A nanobody against the charged surface of ribonuclease VapC

The site on bacterial ribonuclease VapC considered here mixes acidic and basic side chains with small nonpolar patches, mostly on helices and neighbouring loops. A binder must pair with some charges without crowding others, and must compensate any polar group it strips of water.

The target sequence is MLLDTCFCIDLMRESHKGLSGPATAKMAELKEHEISISLFTLCELRAGAELSKNPQLELRKINLLTEYVEILYPDSSFPVIYGEAEAVLREKGARIPVMDLLIGITAKAAEQAVLTRDTEHFSRIPGLVVETY

The starting nanobody is QVQLQESGGGLVQAGGSLRLSCAASGSLSDIYDVDWDRQAPGKQRELVATIDRDGYAMYADSVKGRFTISRDNAKNTVYLQMNSLKPEDTAVYYCNASKGRMPIGGPDYWGQGTQVTVSS

A model of the two together, with the target as the first chain:
């Protein structure tokens, strides 16, 4: 299961506020599964931390998260998979934000489902299994 | 600079309803989280409800099913609809806001509070 950026943020918000919400509940369901994030999600989280009121504390939370999840990096097959998907999306007039595409292709290349609140965008990616919470 | 002002508090009978408003002096577009906290006399301040910029809401167990938080970005206002009120809901209710998606270090903006009193 590859977690999108929104899921990671929801999980951190629920923990910070001391509330058990949908992201925390879903994470408990996944305790027996392999959990991953893309490099691109990590980039988004680190950018958010740098823009925050206290970057050092936010970066510590991100570092703790990365101890529990696998970080998936693009390999040499990524450009081929990306190019094929982008061409299909453009041909259908169904383009999605570039960061969502990069995250979704990371999941597709790893043969993993993506876990997201934004099922509209990710569902446009051919052959990608999308789960919500 | 964003300033928050709560309104809508007052005296209500048990089982009644109130709607609190948290009006922002600036745009809520830069505000990621808006929280409602409450503090009863002699008690610690507790988080009641929170809503993010996309409308994703969460509630404390003590109010779940009775309170609804909502956000109107066009009016720069966040609401707390409080139904089926109980005497234990008596408190000063505070509105708080945070700019970042990751609100470590506490809120960036605070309201002054509005008193809610629920009579038996």
């Amino acid at each position: 299961m590859l977690l999108d950026t929104c899921f990671c943020i929801d999980l951190m918000r629920e923990s910070h506020k001391g509330l058990s919400g949908p992201a925390t509940a879903k994470m408990a369901e996944l305790k027996e599964h392999e959990i991953s994030i893309s490099l691109f999600t990590l980039c988004e989280l680190r950018a958010g931390a740098e823009l925050s009121k206290n970057p050092q504390l936010e970066l510590r939370k991100i570092n703790l998260l990365t101890e529990y999840v696998e970080i998936l990096y693009p390999d040499s097959s990524f450009p081929v998979i990306y190019g094929e998907a982008e061409a299909v999306l453009r041909e259908k007039g169904a383009r999605i934000p570039v960061m969502d595409l990069l995250i979704g292709i990371t999941a597709k290349a790893a043969e993993q489902a993506v876990l997201t609140r934004d099922t509209e965008h990710f569902s446009r990616i051919p052959g990608l299994v999308v789960e919500t919470y | 600079q964003v300033q928050l002002q709560e309104s809508g508090g007052g005296l209500v009978q048990a089982g009644g309803s109130l709607r609190l408003s948290c009006a922002a002096s600036g745009s809520l577009s830069d505000i990621y989280d808006v929280d409602w906290d409450r503090q009863a006399p002699g008690k610690q301040r507790e988080l009641v409800a929170t809503i993010d910029r996309d409308g994703y809401a969460m509630y404390a167990d003590s109010v779940k099913g009775r309170f609804t938080i909502s956000r109107d970005n066009a009016k720069n206002t966040v609401y707390l609809q409080m139904n089926s009120l109980k005497p234990e809901d008596t408190a000063v209710y505070y509105c708080n806001a945070s700019k970042g998606r990751m609100p470590i270090g506490g809120p960036d903006y605070w309201g002054q509070g509005t008193q809610v009193t629920v009579s038996s």

Both chains are numbered sequentially, without an antibody numbering scheme. None of these binders has been made or assayed, and every structure and outcome is a prediction.

At the start, the binder's D33 and D35 in CDR1 form salt bridges with target K17, and D33 also pairs with R13. CDR2 lies over target D10, E14, L19 and R117, while CDR3 reaches I9, H16, K53 and E58. Each mutant is compared with the template, the best design so far.

The first mutant changes Y to L at position 56 in CDR2 and ranks level with the template. The tyrosine rests against target D10, P22 and R117, whereas leucine only grazes R117, and binder D52 loses its salt bridge to R13. These contacts appear dispensable in this setting, but the edit brings no gain and is set aside.

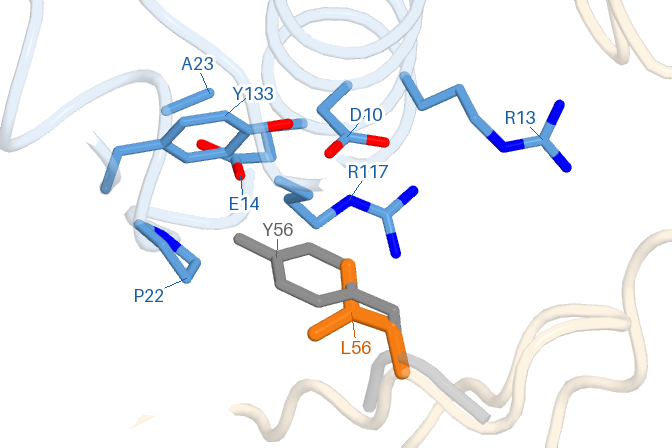
Y to L at position 56 near target D10, P22 and R117, with the old side chain gray, the new one orange and target residues blue. Dashes in these pictures mark polar contacts in a single prediction; the discussion ignores those that don't recur across predictions.

Changing Y to D at position 32 in CDR1 also leaves the ranking about the same. Aspartate gives up the ring's contact with target R13 without forming a salt bridge. Elsewhere, binder Y56 gains a hydrogen bond to E14 while I104 leaves L57 and K61, so gains and losses may cancel. The template stays.

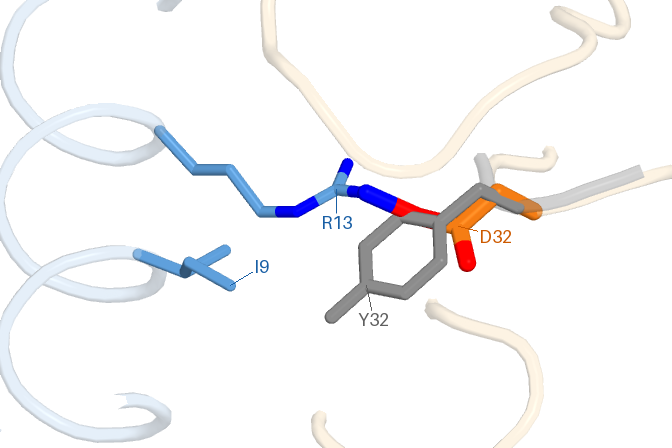
Y to D at position 32, beside target I9 and R13.

A double mutant, Y to S at position 32 and Y to S at position 56, scores below the template. Its placement on the target is too uncertain to describe. Removing both rings plausibly costs too much contact surface, though neither edit can be blamed alone.

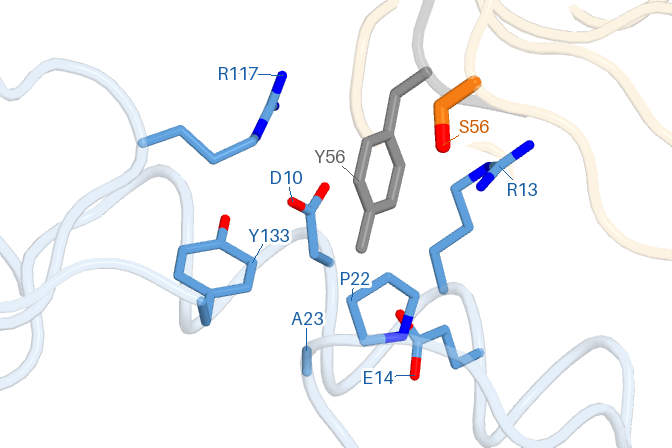
Y to S at position 56, near target D10, P22 and R117.

With D to T at position 33 and D to Y at position 35, the nanobody is a far poorer predicted binder. No reliable arrangement of the complex emerges. The pair removes the CDR1 carboxylates that meet target R13 and K17, suggesting that this charge pairing helps locate the binder, although the added bulk of tyrosine could also matter.

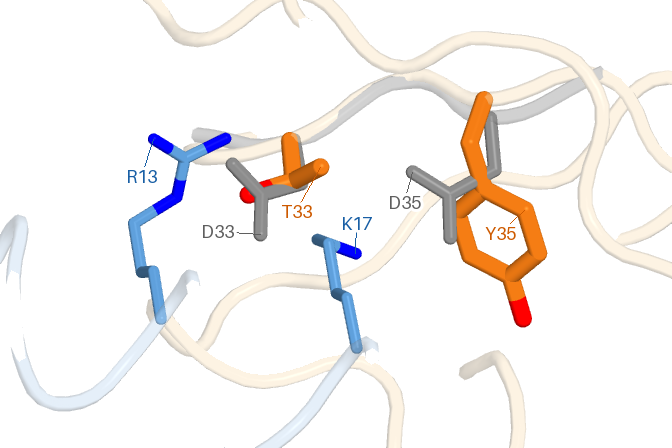
D to T at position 33 and D to Y at position 35, laid onto the earlier design's pose beside target R13 and K17.

The edit D to L at position 54 in CDR2 ranks lower, and the mutant cannot be placed with confidence. The aspartate makes only marginal contact with target R117, so direct contacts explain little. It may contribute longer-range attraction or support the loop's shape.

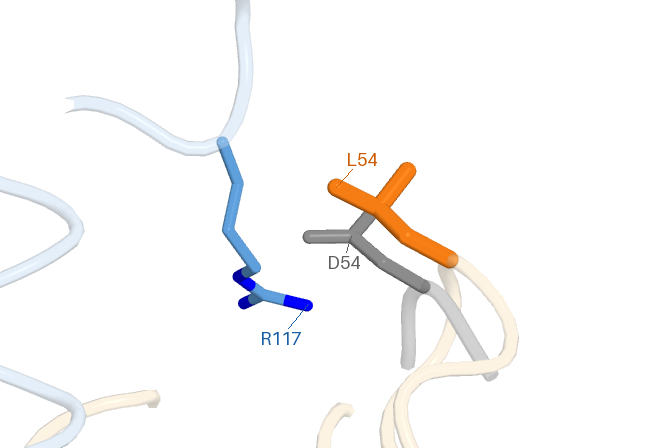
D to L at position 54, near target R117.

Y to R at position 56 scores much like the template, which is retained. Arginine lies against target R117 despite their like charges and leaves D10 and P22. Binder Y32 and D52 also lose their contacts with R13, and the structure does not show why all this costs so little.

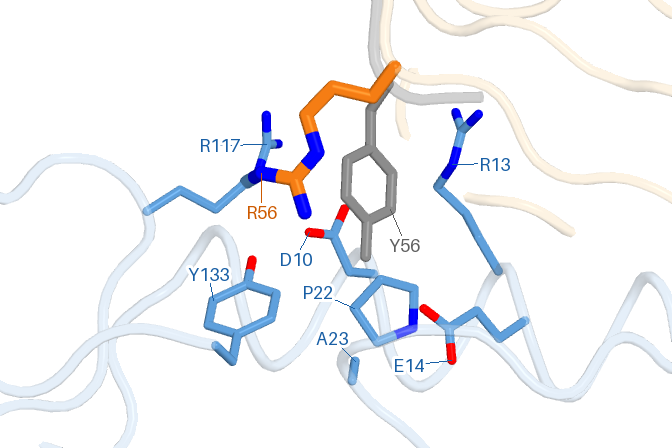
Y to R at position 56, among target D10, E14, P22 and R117.

In CDR3, R to K at position 101 makes no clear difference to the rank and is not kept. The arginine leans on target I9, while lysine only brushes I9 and R13. At this stage, either basic side chain seems to serve.

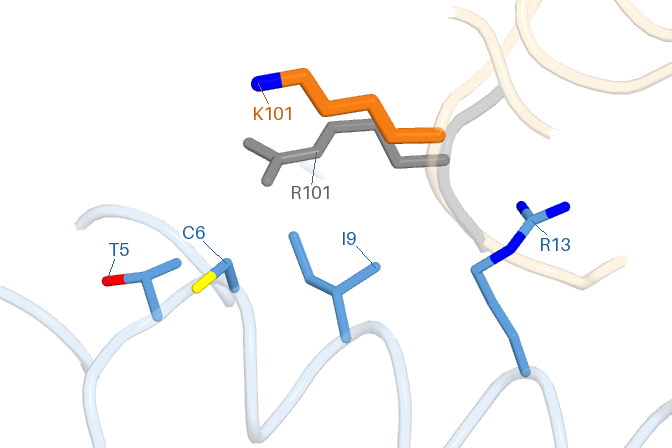
R to K at position 101, near target I9 and R13.

The next mutant combines M to L at position 58 in CDR2 with S to D at position 98 in CDR3, and ranks far higher. Leucine covers target E14 and L19 as methionine does, and neither residue at 98 has a persistent target contact. Binder Y56, however, gains a hydrogen bond to E14 and a contact with Y133. Leucine may seat its neighbour better, and the added negative charge may suit the basic surface, but the effects cannot be separated. Both edits enter the template.

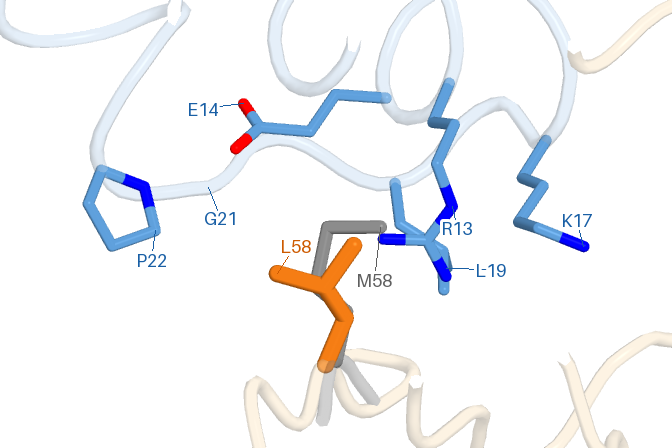
M to L at position 58, beside target E14 and L19.

G to D at position 100 in CDR3 gives a better predicted binder. Glycine has no lasting contact, whereas aspartate fits against target S52 and K53, forming a salt bridge with the lysine and a hydrogen bond to its backbone. Engaging this loop probably accounts for the gain, and the edit is carried forward.

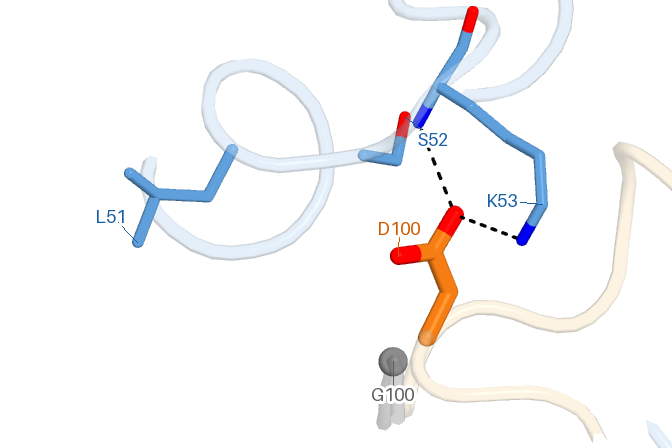
G to D at position 100, beside target S52 and K53.

Further along CDR3, G to P at position 106 scores above the template and is adopted. Proline makes no steady target contact, and glycine's backbone hydrogen bond to K53 disappears, as does the salt bridge of binder D100. In exchange, binder R101 reaches target G48 and the backbone of L45, and framework K64 bonds to the backbone of S20. Proline restricts backbone rotation, so it may help indirectly by favoring a loop shape that fits.

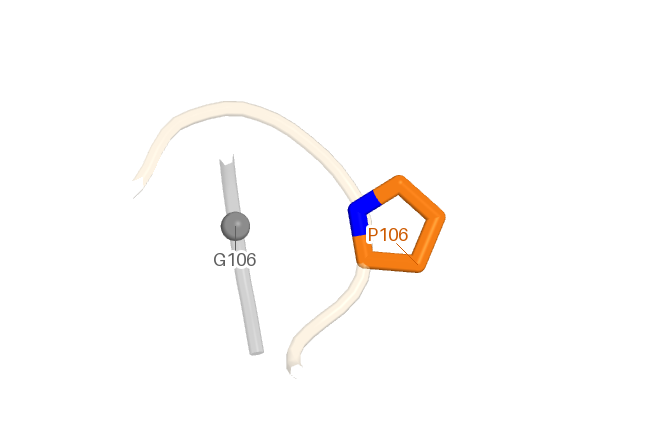
G to P at position 106, with the old binder laid onto the new pose and no target residue close enough to draw.

On this template, Y to G at position 32 ranks far lower. The contact with target R13 vanishes, binder R101 loses L45 and G48, and Y56 loses a hydrogen bond to the backbone of A23. Since aspartate is tolerated here on the starting design, the cost may reflect glycine's flexibility or a greater reliance on the ring in the newer interface.

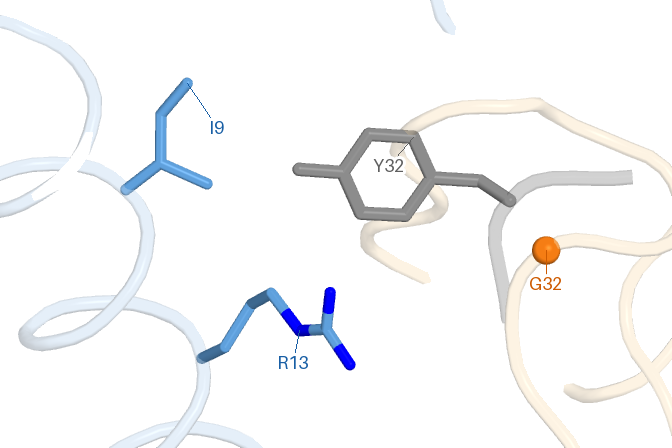
Y to G at position 32, near target I9 and R13.

The edit M to Q at position 102 in CDR3 scores far below the template. Methionine nestles among target M12, R13, H16, E58 and K61, with its backbone hydrogen-bonded to H16. Glutamine retains only E58, and neighbouring R101 loses L45 and G48. Although the surroundings include charged residues, their carbon-rich portions seem to suit a thioether better than an amide.

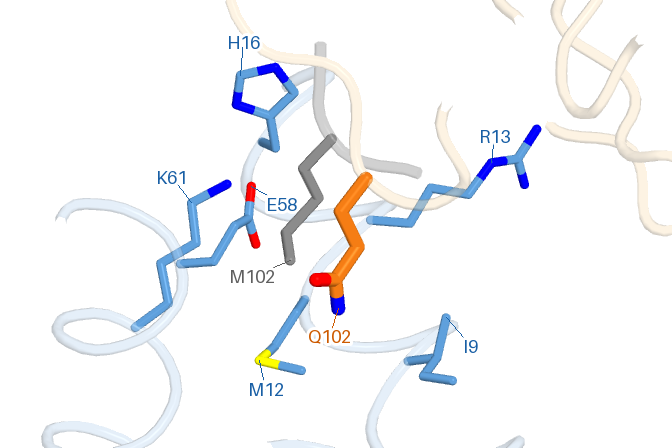
M to Q at position 102, among target M12, R13, H16, E58 and K61.

Y to N at position 59 in CDR2, together with D to Y at position 108 in CDR3, yields a much poorer predicted binder. Position 59 only skims target L19 in either form. At 108, a salt bridge with K53 gives way to simple contact, and binder M102 loses its hydrogen bond to H16. The lost charge pair is a plausible cause, but the edit at 59 may share responsibility.

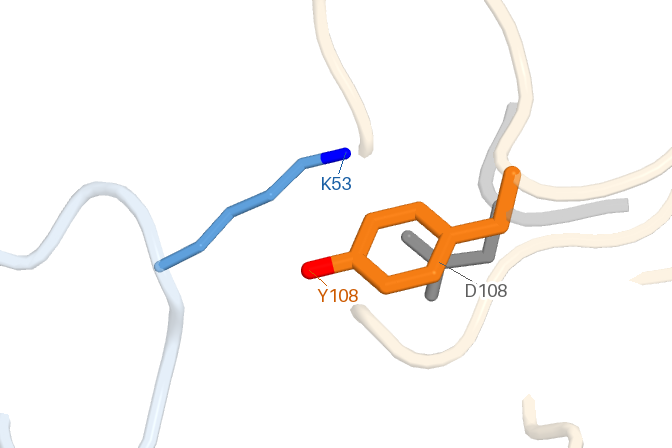
D to Y at position 108, beside target K53.

Y to R at position 56, now made on the current template, ranks far lower. Here the tyrosine touches target D10, P22, R117 and Y133 and hydrogen-bonds to E14 and the backbone of A23. Arginine forms salt bridges with D10 and E14, but abandons P22, A23 and Y133 and sits close to the positive R13 and R117. An edit that is neutral at the start probably becomes costly because the ring now has more to lose.

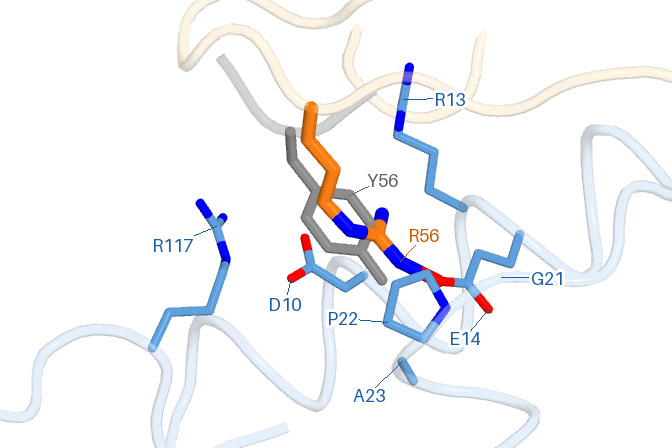
Y to R at position 56, among target D10, R13, E14 and R117.

With M to Y at position 102, the mutant scores below the template. Tyrosine touches the same target residues as methionine, but the backbone hydrogen bond to H16 is gone, and binder R101 loses its hydrogen bonds to R13 and L45. The rigid ring appears to fill the space at the expense of the loop's alignment.

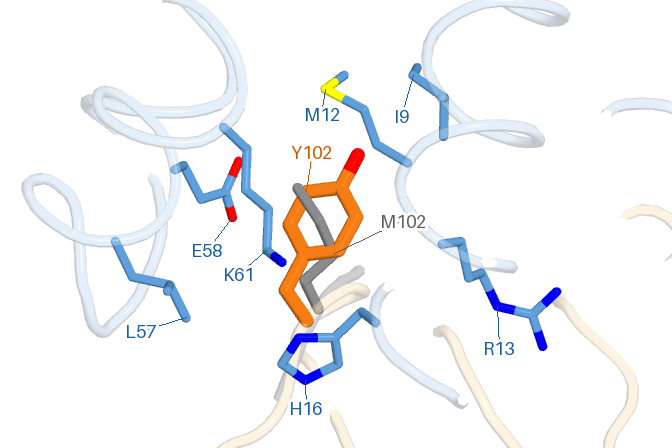
M to Y at position 102, among target M12, R13, H16, E58 and K61.

R to F at position 101 makes a far poorer predicted binder. Phenylalanine preserves contact with target I9 and G48, but the salt bridge to E58 and the hydrogen bonds to R13 and L45 are lost. Together with the earlier tolerance of lysine, this suggests that the position needs a positive tip as well as a nonpolar stem.

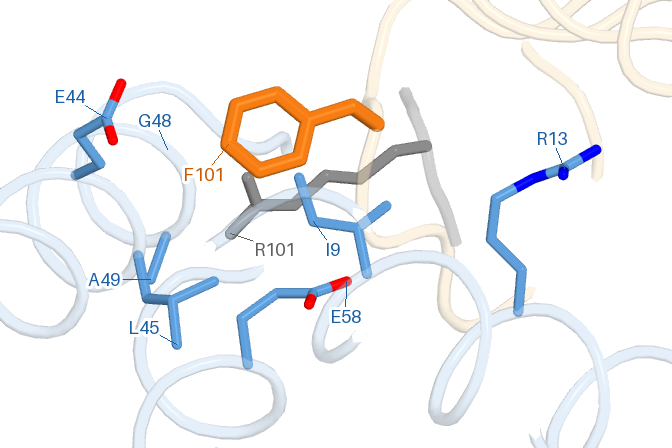
R to F at position 101, near target I9, L45, G48 and E58.

Changing D to P at position 100 drops the mutant far below the template. Proline still touches target K53, but loses S52 and the hydrogen bond to the K53 backbone, while binder Y32 and Y56 also shed contacts. The constraint that seems useful at 106 may distort the loop here, besides removing a polar partner.

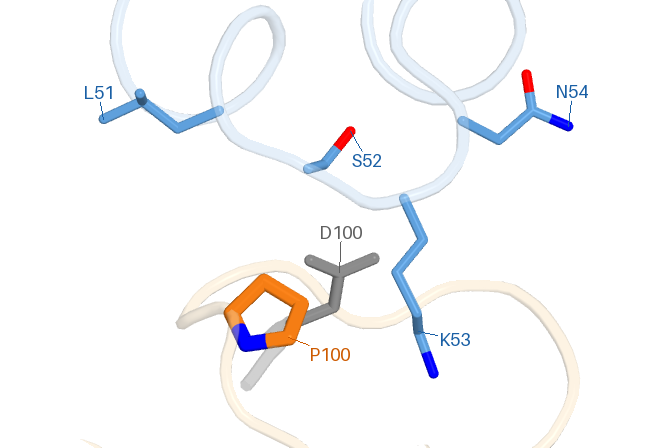
D to P at position 100, beside target S52 and K53.

The edit M to N at position 102 ranks lower. Asparagine hydrogen-bonds to target E58 but leaves M12, R13, H16 and K61, and the new bond apparently cannot repay the lost surface. The contacts do not explain why it suffers less than glutamine.

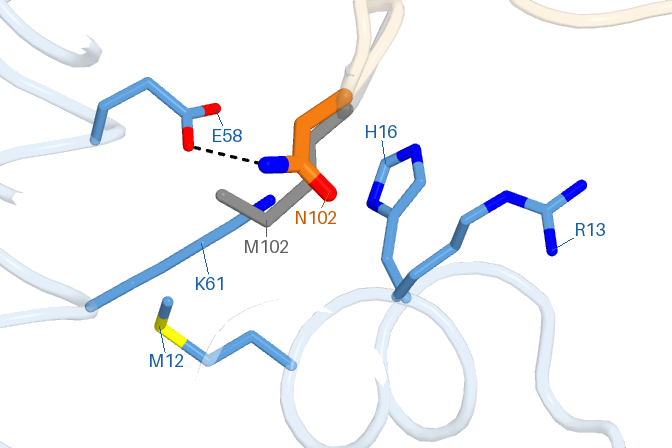
M to N at position 102, among target M12, R13, H16, E58 and K61.

The best design overall carries M to L at position 58, S to D at position 98, G to D at position 100 and G to P at position 106. It ranks far higher than the start and has a confidently predicted interface, in which binder D98 now forms a salt bridge with target K53.

Its sequence is QVQLQESGGGLVQAGGSLRLSCAASGSLSDIYDVDWDRQAPGKQRELVATIDRDGYALYADSVKGRFTISRDNAKNTVYLQMNSLKPEDTAVYYCNADKDRMPIGPPDYWGQGTQVTVSS

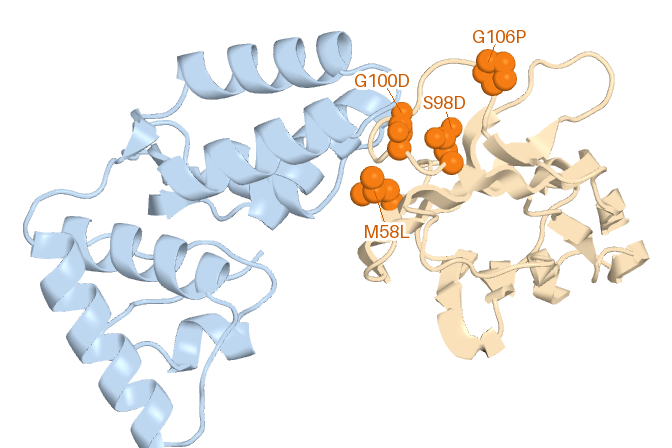
The final complex, with the target pale blue, the binder pale orange and the side chains that differ from the start as orange spheres.

The predictions favor a binder that meets the target's basic residues with carboxylates: positions 33 and 35 at R13 and K17, position 52 at R117, and positions 98, 100 and 108 around K53, with aspartate also retained at 54. They favor tyrosine at 56, beside leucine at 58, to combine broad contact with hydrogen bonding, and tyrosine at 32 against R13. In CDR3, they prefer arginine at 101 to reach E58 and the backbone of L45, flexible nonpolar methionine at 102, and proline at 106. They argue against removing the acidic groups, placing glycine at 32 or proline at 100, putting an aromatic ring at 101 or 102 or an amide at 102, and trading a well-seated tyrosine at 56 for salt bridges among like charges.